Side-chain preferences of a minibinder for a leucine-rich surface protein

A phenylalanine on a helix near the amino terminus is the most distinctive residue of this site on the leucine-rich cell surface protein of Clostridium perfringens. The rest of the site is built from strands and loops that mix aliphatic, aromatic and polar side chains.

The target sequence is: MSNFIDELKIFKDFKYIEKNGKIGIAEYTGTEKYIEIPSYIEEKPVVAVLDISFSSKALTGVKLPDTIISIGSLAFANNNLEDIEFPKNLGFINLKAFENNKLKKVVIPDSVIYIGDSAFQKNSITELTLPHKIEKINVFAFMYNELSEIHIPKNIEKIEVGAFAFNKLVNVSIDNENINIDNLAFSNNKLDIIKVGNRTFNTNATNENFVYKFY

The starting design, a helical minibinder of 93 residues, is: SPQKELIDKILALTKAIDEKDAKATAKLAHEARDAGKAWAKEMKDLKKKEDLRKTSNEILDIILETVKDGKITDAEAIEMIKLAGIIFFAAIT

Predicted starting complex, target first:
Amino acid sequence: MSNFIDELKIFKDFKYIEKNGKIGIAEYTGTEKYIEIPSYIEEKPVVAVLDISFSSKALTGVKLPDTIISIGSLAFANNNLEDIEFPKNLGFINLKAFENNKLKKVVIPDSVIYIGDSAFQKNSITELTLPHKIEKINVFAFMYNELSEIHIPKNIEKIEVGAFAFNKLVNVSIDNENINIDNLAFSNNKLDIIKVGNRTFNTNATNENFVYKFY
Amino acid sequence: SPQKELIDKILALTKAIDEKDAKATAKLAHEARDAGKAWAKEMKDLKKKEDLRKTSNEILDIILETVKDGKITDAEAIEMIKLAGIIFFAAIT
Repeated sequence: MSNFIDELKIFKDFKYIEKNGKIGIAEYTGTEKYIEIPSYIEEKPVVAVLDISFSSKALTGVKLPDTIISIGSLAFANNNLEDIEFPKNLGFINLKAFENNKLKKVVIPDSVIYIGDSAFQKNSITELTLPHKIEKINVFAFMYNELSEIHIPKNIEKIEVGAFAFNKLVNVSIDNENINIDNLAFSNNKLDIIKVGNRTFNTNATNENFVYKFY
Repeated sequence: SPQKELIDKILALTKAIDEKDAKATAKLAHEARDAGKAWAKEMKDLKKKEDLRKTSNEILDIILETVKDGKITDAEAIEMIKLAGIIFFAAIT
């Protein structure tokens, strides 16, 4: 018996659903490792890749159409993606969307209003550009990457548990002087200097309770 | 509320799957889809973006914890995650 609201339709190697004149890709059934997701199916825009739709497909590359506004939970989890170009109108990067890939440079467009827990966990990210409209960095979002430095824009009010844990961070710069940093947010790094607003902290030279959150 | 009804149906569905009650599973899957439609309509009418995100995460947390606890199989969890994705898609379209 089907567990879906509607029976899935098929276009080439894509199973999809239509709601209100818009298309969501529910499953990739092909064997190609570099894929281009269509902008339109039946003259309706493809606006989402749904949860797990491309999970564990050994993908090495994907081209997302500009029509995409949502990347579902685990949508690209457990692949071999080395890069990704995000569409300019993307709004949602959901839970674990790119977990366990090989991404190196990640530029998240300012249209993004949500980055889910673990969304980029277990990648190889050395360059990260954060969107300016989000107000928090979620649990484990960038855990297990290769960042050596990070700049946290002023709109970020909270950094959740383990968000930057297990990186190569030496320097951290945080624009919001009232930042709320959860336990272990920066654990397992090589931190030397931490800047918060106009204040500078050395990891060995202060006894302020705030600094302990970087260990 | 439509949100509470949806969460209650997801929880009941995981329990029916764990107990291997095929009749209850089929019934509750249908009821969860119906609750998802009501929730999606409320999200559009009220434009509650934060509640959309919070409910979607809660559903996935339930599914992922249930498979981690061994109460449902990986294949069963995949089907529930697909259902969650369709419910979320209805709310954003």

Every structure described here is a prediction, and every statement about binding is inferred from those predictions rather than measured.

In the starting model, binder helix 4 lies against target residues that include I17, D51 and I52. Helix 2 meets the target's F4, and helix 3 reaches its L95 and Y114. Each round makes one change to the template, the best design so far.

1. A38K, in helix 2, leaves the modelled interface essentially unchanged. Neither alanine nor lysine holds a contact with the target, which may be why the added length and charge are tolerated. Binder K49 newly touches target I113, but the change is not kept.

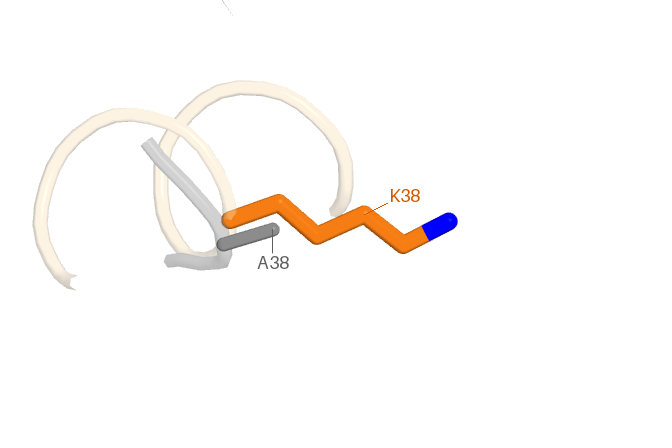
A38K is shown with the old side chain in gray and the new in orange; target residues, blue in the close-ups, are too distant to be drawn here. Each close-up shows one of several predicted models, with close polar atoms joined by dashes; the description keeps to bonds found in a majority of the models.

2. G85V, in helix 4, brings a large predicted loss. The glycine backbone forms a hydrogen bond with target D51, whereas the valine variant cannot be placed reliably on the target. A branched side chain probably obstructs the close approach that this bond requires, and glycine stays.

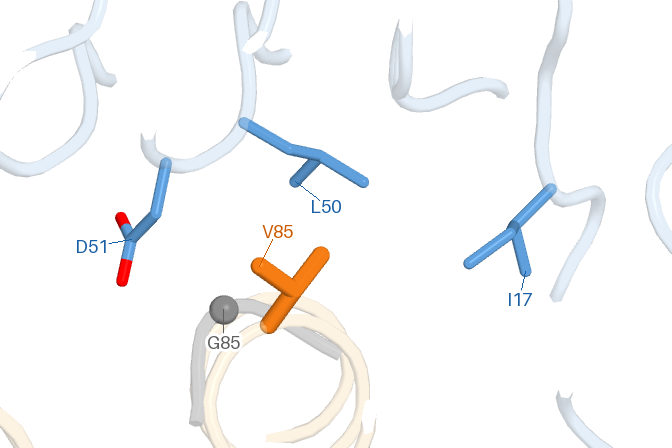
G85V is shown with target I17, L50 and D51.

3. L60I, in helix 3, is neutral in the prediction. Isoleucine preserves the leucine's contact with target L95 and adds target S73. Elsewhere, binder K49 gains target I113 while binder F88 loses target F92. These small exchanges appear to cancel, and the template keeps leucine.

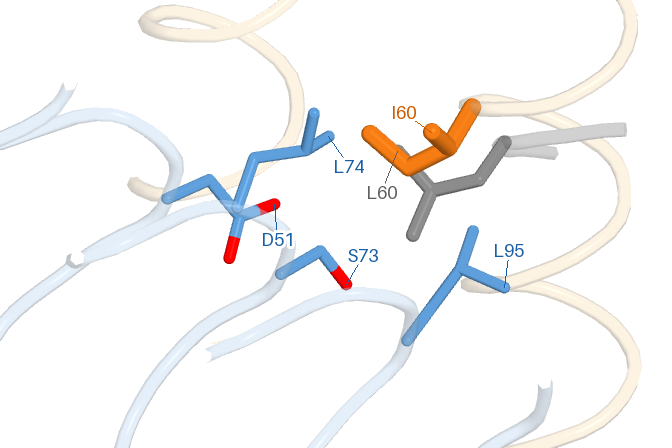
L60I is shown with target D51, S73, L74 and L95.

4. With F89E, in helix 4, the modelled interface deteriorates sharply. The phenylalanine ring sits among target I17, K19, I23, G24, V47, A48 and L50, a largely nonpolar pocket. Glutamate yields no dependable binding arrangement, plausibly because it removes the ring and would bury a charge. The change is discarded.

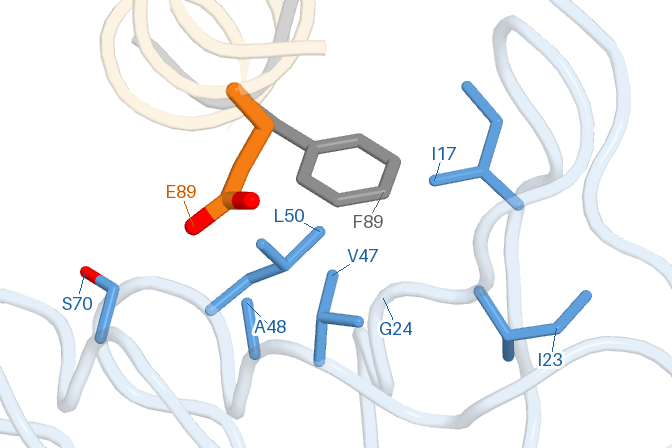
F89E is overlaid on the earlier pose, with target residues including I17, I23, V47 and L50.

5. R53L, in helix 3, produces a predicted gain. Arginine rests against target Y114, while leucine touches both Y114 and target F92. An uncharged, hydrophobic side chain seems better suited to this pair of aromatic rings. The variant becomes the template.

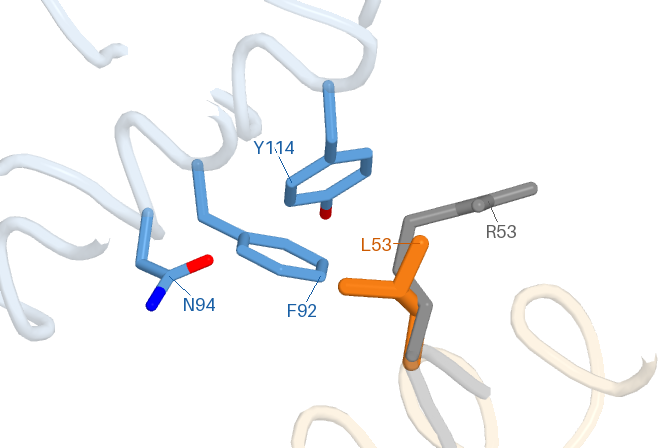
R53L is shown with target F92, N94 and Y114.

6. I17S, in binder helix 1, causes a large predicted loss and is not adopted. The isoleucine lies against target F4, and with serine the model finds no convincing placement. Either the missing contact or the new polarity could be responsible.

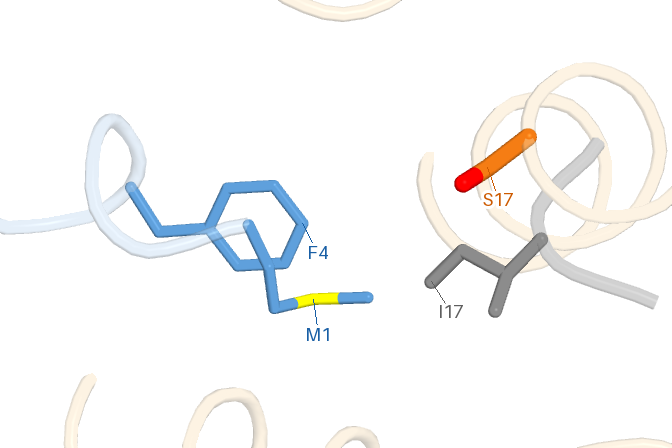
I17S is overlaid on the earlier pose, beside target M1 and F4.

7. N57L, in helix 3, makes the modelled interface deteriorate severely. Asparagine forms a hydrogen bond with target Y114, and the leucine variant has no trustworthy docked position. Leucine is similar in size but lacks the amide, suggesting that the polar interaction matters. Asparagine is retained.

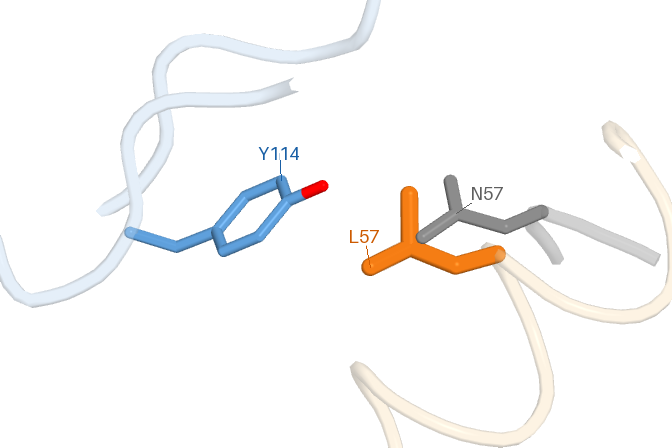
N57L is shown with target Y114.

8. I17A, in binder helix 1, gives neither a predicted gain nor a loss. Alanine gives up the contact with target F4, and binder R33 loses its hydrogen bond to the F4 backbone. The isoleucine's contact thus looks dispensable, which points to polarity as the difficulty with serine. The template keeps isoleucine.

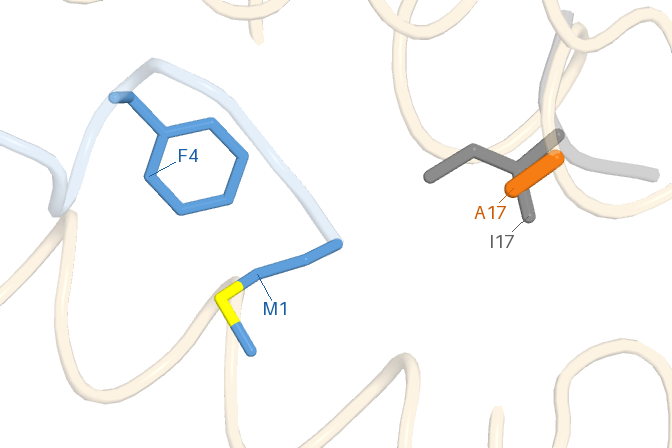
I17A is shown with target M1 and F4.

9. F89Y, in helix 4, results in a large predicted loss. Phenylalanine fills the pocket around target I23, V47 and L50, and adding a single hydroxyl leaves the binder's position uncertain. Taken with the glutamate result, this suggests a snug pocket that accommodates polar groups poorly. Phenylalanine stays.

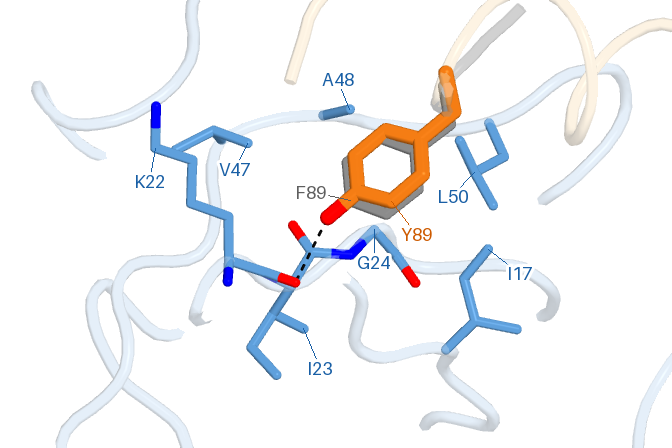
F89Y is shown with target I17, K22, I23, G24, V47, A48 and L50.

10. With I17E in the binder, the modelled interface deteriorates greatly. Where isoleucine touches target F4, glutamate gives no reliable complex to inspect. A charge at this position appears as unwelcome as the serine hydroxyl, and the change is dropped.

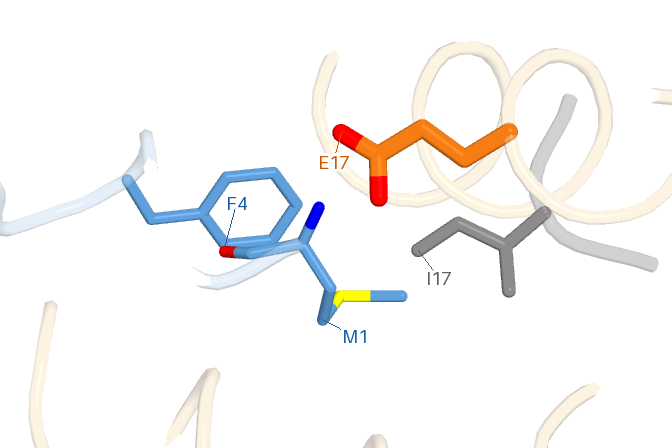
I17E is overlaid on the earlier pose, near target M1 and F4.

11. L13A, in helix 1, leads to a large predicted loss and is set aside. Leucine only grazes target F4, yet the alanine variant has no settled placement. So slight a contact does not explain the result; the leucine may instead support the binder's own helical core.

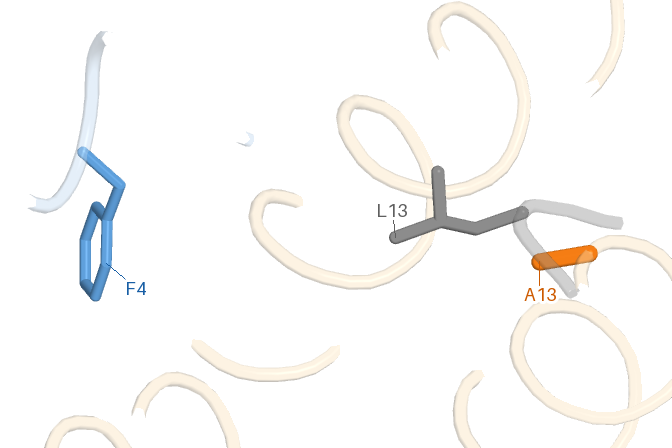
L13A is shown with target F4.

12. I17Q in the binder carries a heavy predicted loss. Glutamine is uncharged, but putting it in place of the isoleucine beside target F4 also leaves the complex unresolved. Since alanine is tolerated while serine, glutamate and glutamine are not, nonpolar character seems to count for more than size. Isoleucine remains.

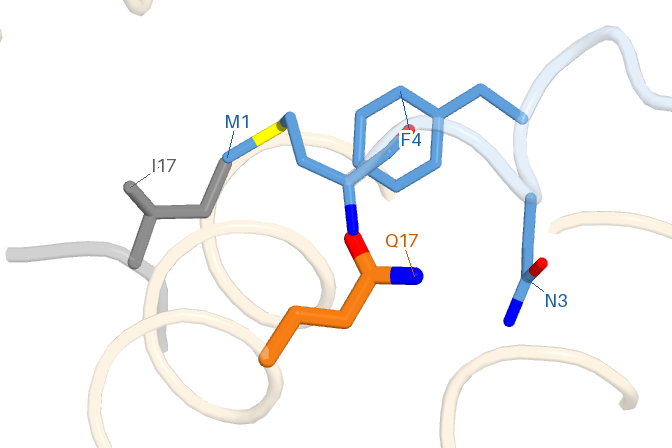
I17Q is overlaid on the earlier pose, with target M1, N3 and F4.

13. After K82I, in helix 4, the modelled interface deteriorates markedly. Lysine lies against target I5 and I52 and forms a salt bridge with target E27, while the variant cannot be docked with confidence. Isoleucine offers hydrocarbon without the charge or flexible reach, a likely reason for the loss. Lysine is kept.

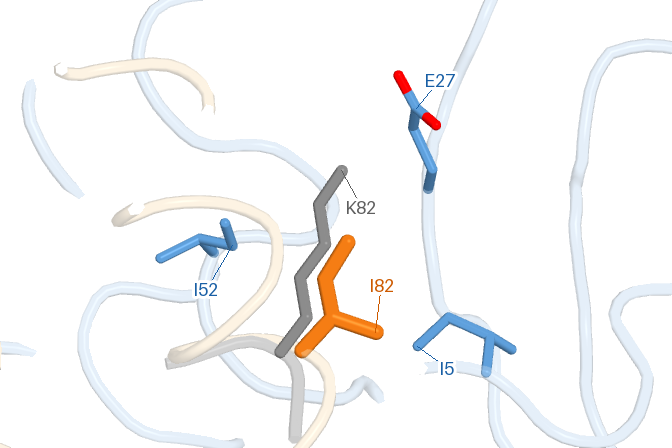
K82I is shown with target I5, E27 and I52.

14. A29G, in helix 2, has no appreciable predicted effect. The alanine's contact with target F4 fades to a marginal one, and binder L60 picks up target S73. The methyl group apparently contributes little, and the template stands.

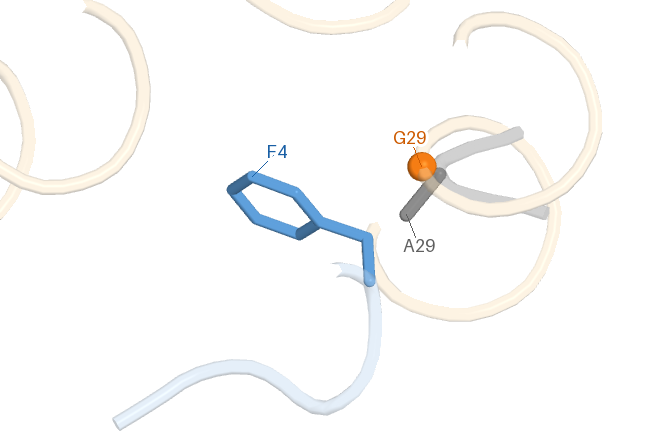
A29G is shown with target F4.

15. With L53Y, in helix 3, the modelled interface improves. Tyrosine touches target F92 and Y114, as leucine does, while binder L60 exchanges target L95 for S73. The partners alone do not explain the gain, although a broad ring may cover two aromatic neighbours better than leucine or arginine can. This variant becomes the template.

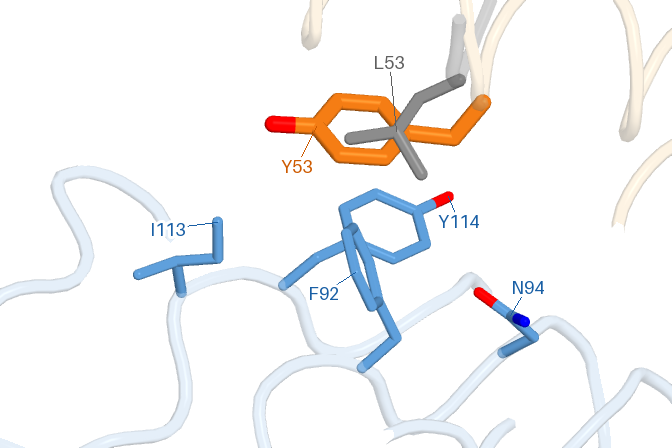
L53Y is shown with target F92, N94, I113 and Y114.

16. R33V, in helix 2, gives a predicted loss. Arginine leans on target F4 and forms a hydrogen bond with its backbone, whereas valine makes no lasting contact, presumably because it is short and has no side-chain donor. Binder F89 also loses touch with target K22. The template keeps arginine.

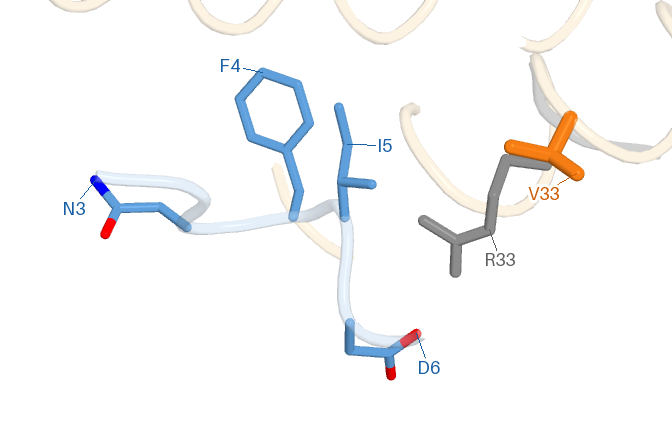
R33V is shown with target N3, F4, I5 and D6.

17. E79M, in helix 4, yields a large predicted gain. Glutamate touches target F4, but methionine has no consistent partner on the target, and the binder shifts position. In helix 1, L11 now meets target N94 and Y114, and K15 reaches target D117. In helix 3, K49, L52 and Y53 lose target I113, F92 and Y114, respectively. The benefit seems to come from the new seating, though the contacts do not reveal why methionine favors it. The change is carried into the template.

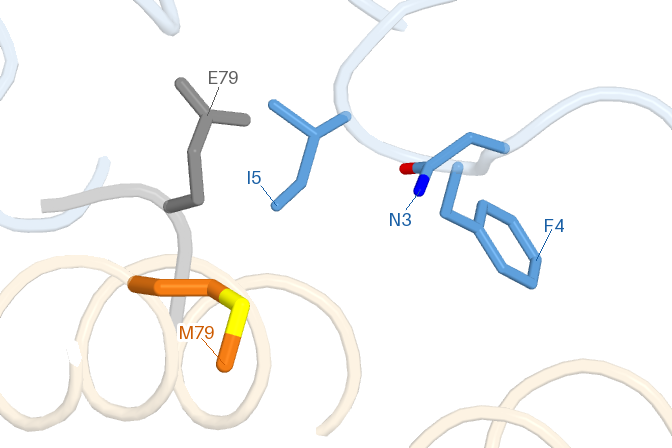
E79M is shown with target N3, F4 and I5.

18. L11M, in helix 1, leaves the prediction about level. Methionine keeps the leucine's contact with target Y114 and trades target N94 for F92, while binder K15 no longer rests against target D117. Either hydrophobic side chain appears to serve, and leucine stays.

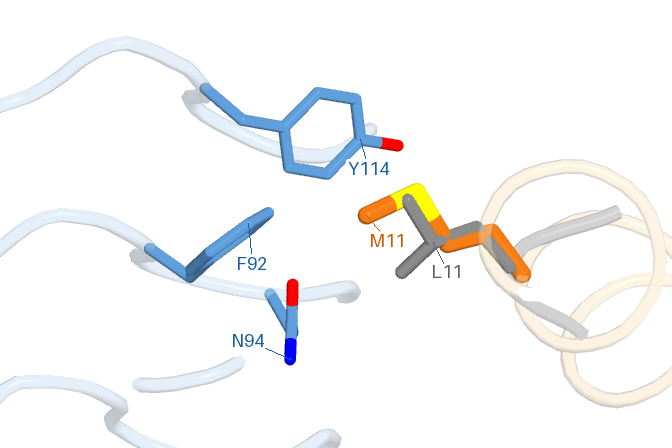
L11M is shown with target F92, N94 and Y114.

The best design overall is that of round 17, which combines R53Y, reached by way of leucine, with E79M. It represents a large predicted gain over the start, and its interface is modelled with confidence.

Its sequence is: SPQKELIDKILALTKAIDEKDAKATAKLAHEARDAGKAWAKEMKDLKKKEDLYKTSNEILDIILETVKDGKITDAEAIMMIKLAGIIFFAAIT

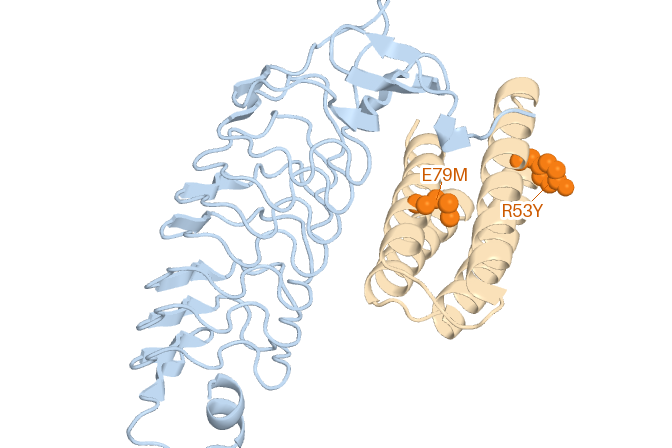
The final complex is shown with the target in pale blue, the binder in pale orange and the side chains that differ from the start, Y53 and M79, as orange spheres.

The predictions favor a binder anchored by helix 4. It needs phenylalanine at 89 for the pocket around target I17, I23 and L50, and glycine at 85 for the backbone hydrogen bond to target D51. Lysine is preferred to isoleucine at 82, although in the final model it touches target I52 without the earlier salt bridge. Hydrophobic neighbours extend this anchor, with binder I78 and I81 on target I52 and binder F88 on target F92.

On the flanks of the final model, target Y114 accepts leucine or methionine at binder position 11, and target F4 lies against binder T55, E58 and I59. Binder K15, D18 and D51 form salt bridges with target D117, K96 and K19, respectively, although no round tests these pairs directly. Tyrosine at 53 and methionine at 79 are favored even though neither holds a steady target contact in the final arrangement.

The changes to avoid, all judged before the binder shifts, are added bulk at binder position 85, polar groups at 89 or 17, truncation of L13, and aliphatic replacements for R33, N57 or K82. The predictions thus favor closely fitted nonpolar side chains against the target's hydrophobic surfaces, with polar ones retained where they have a hydrogen-bonding or charged partner.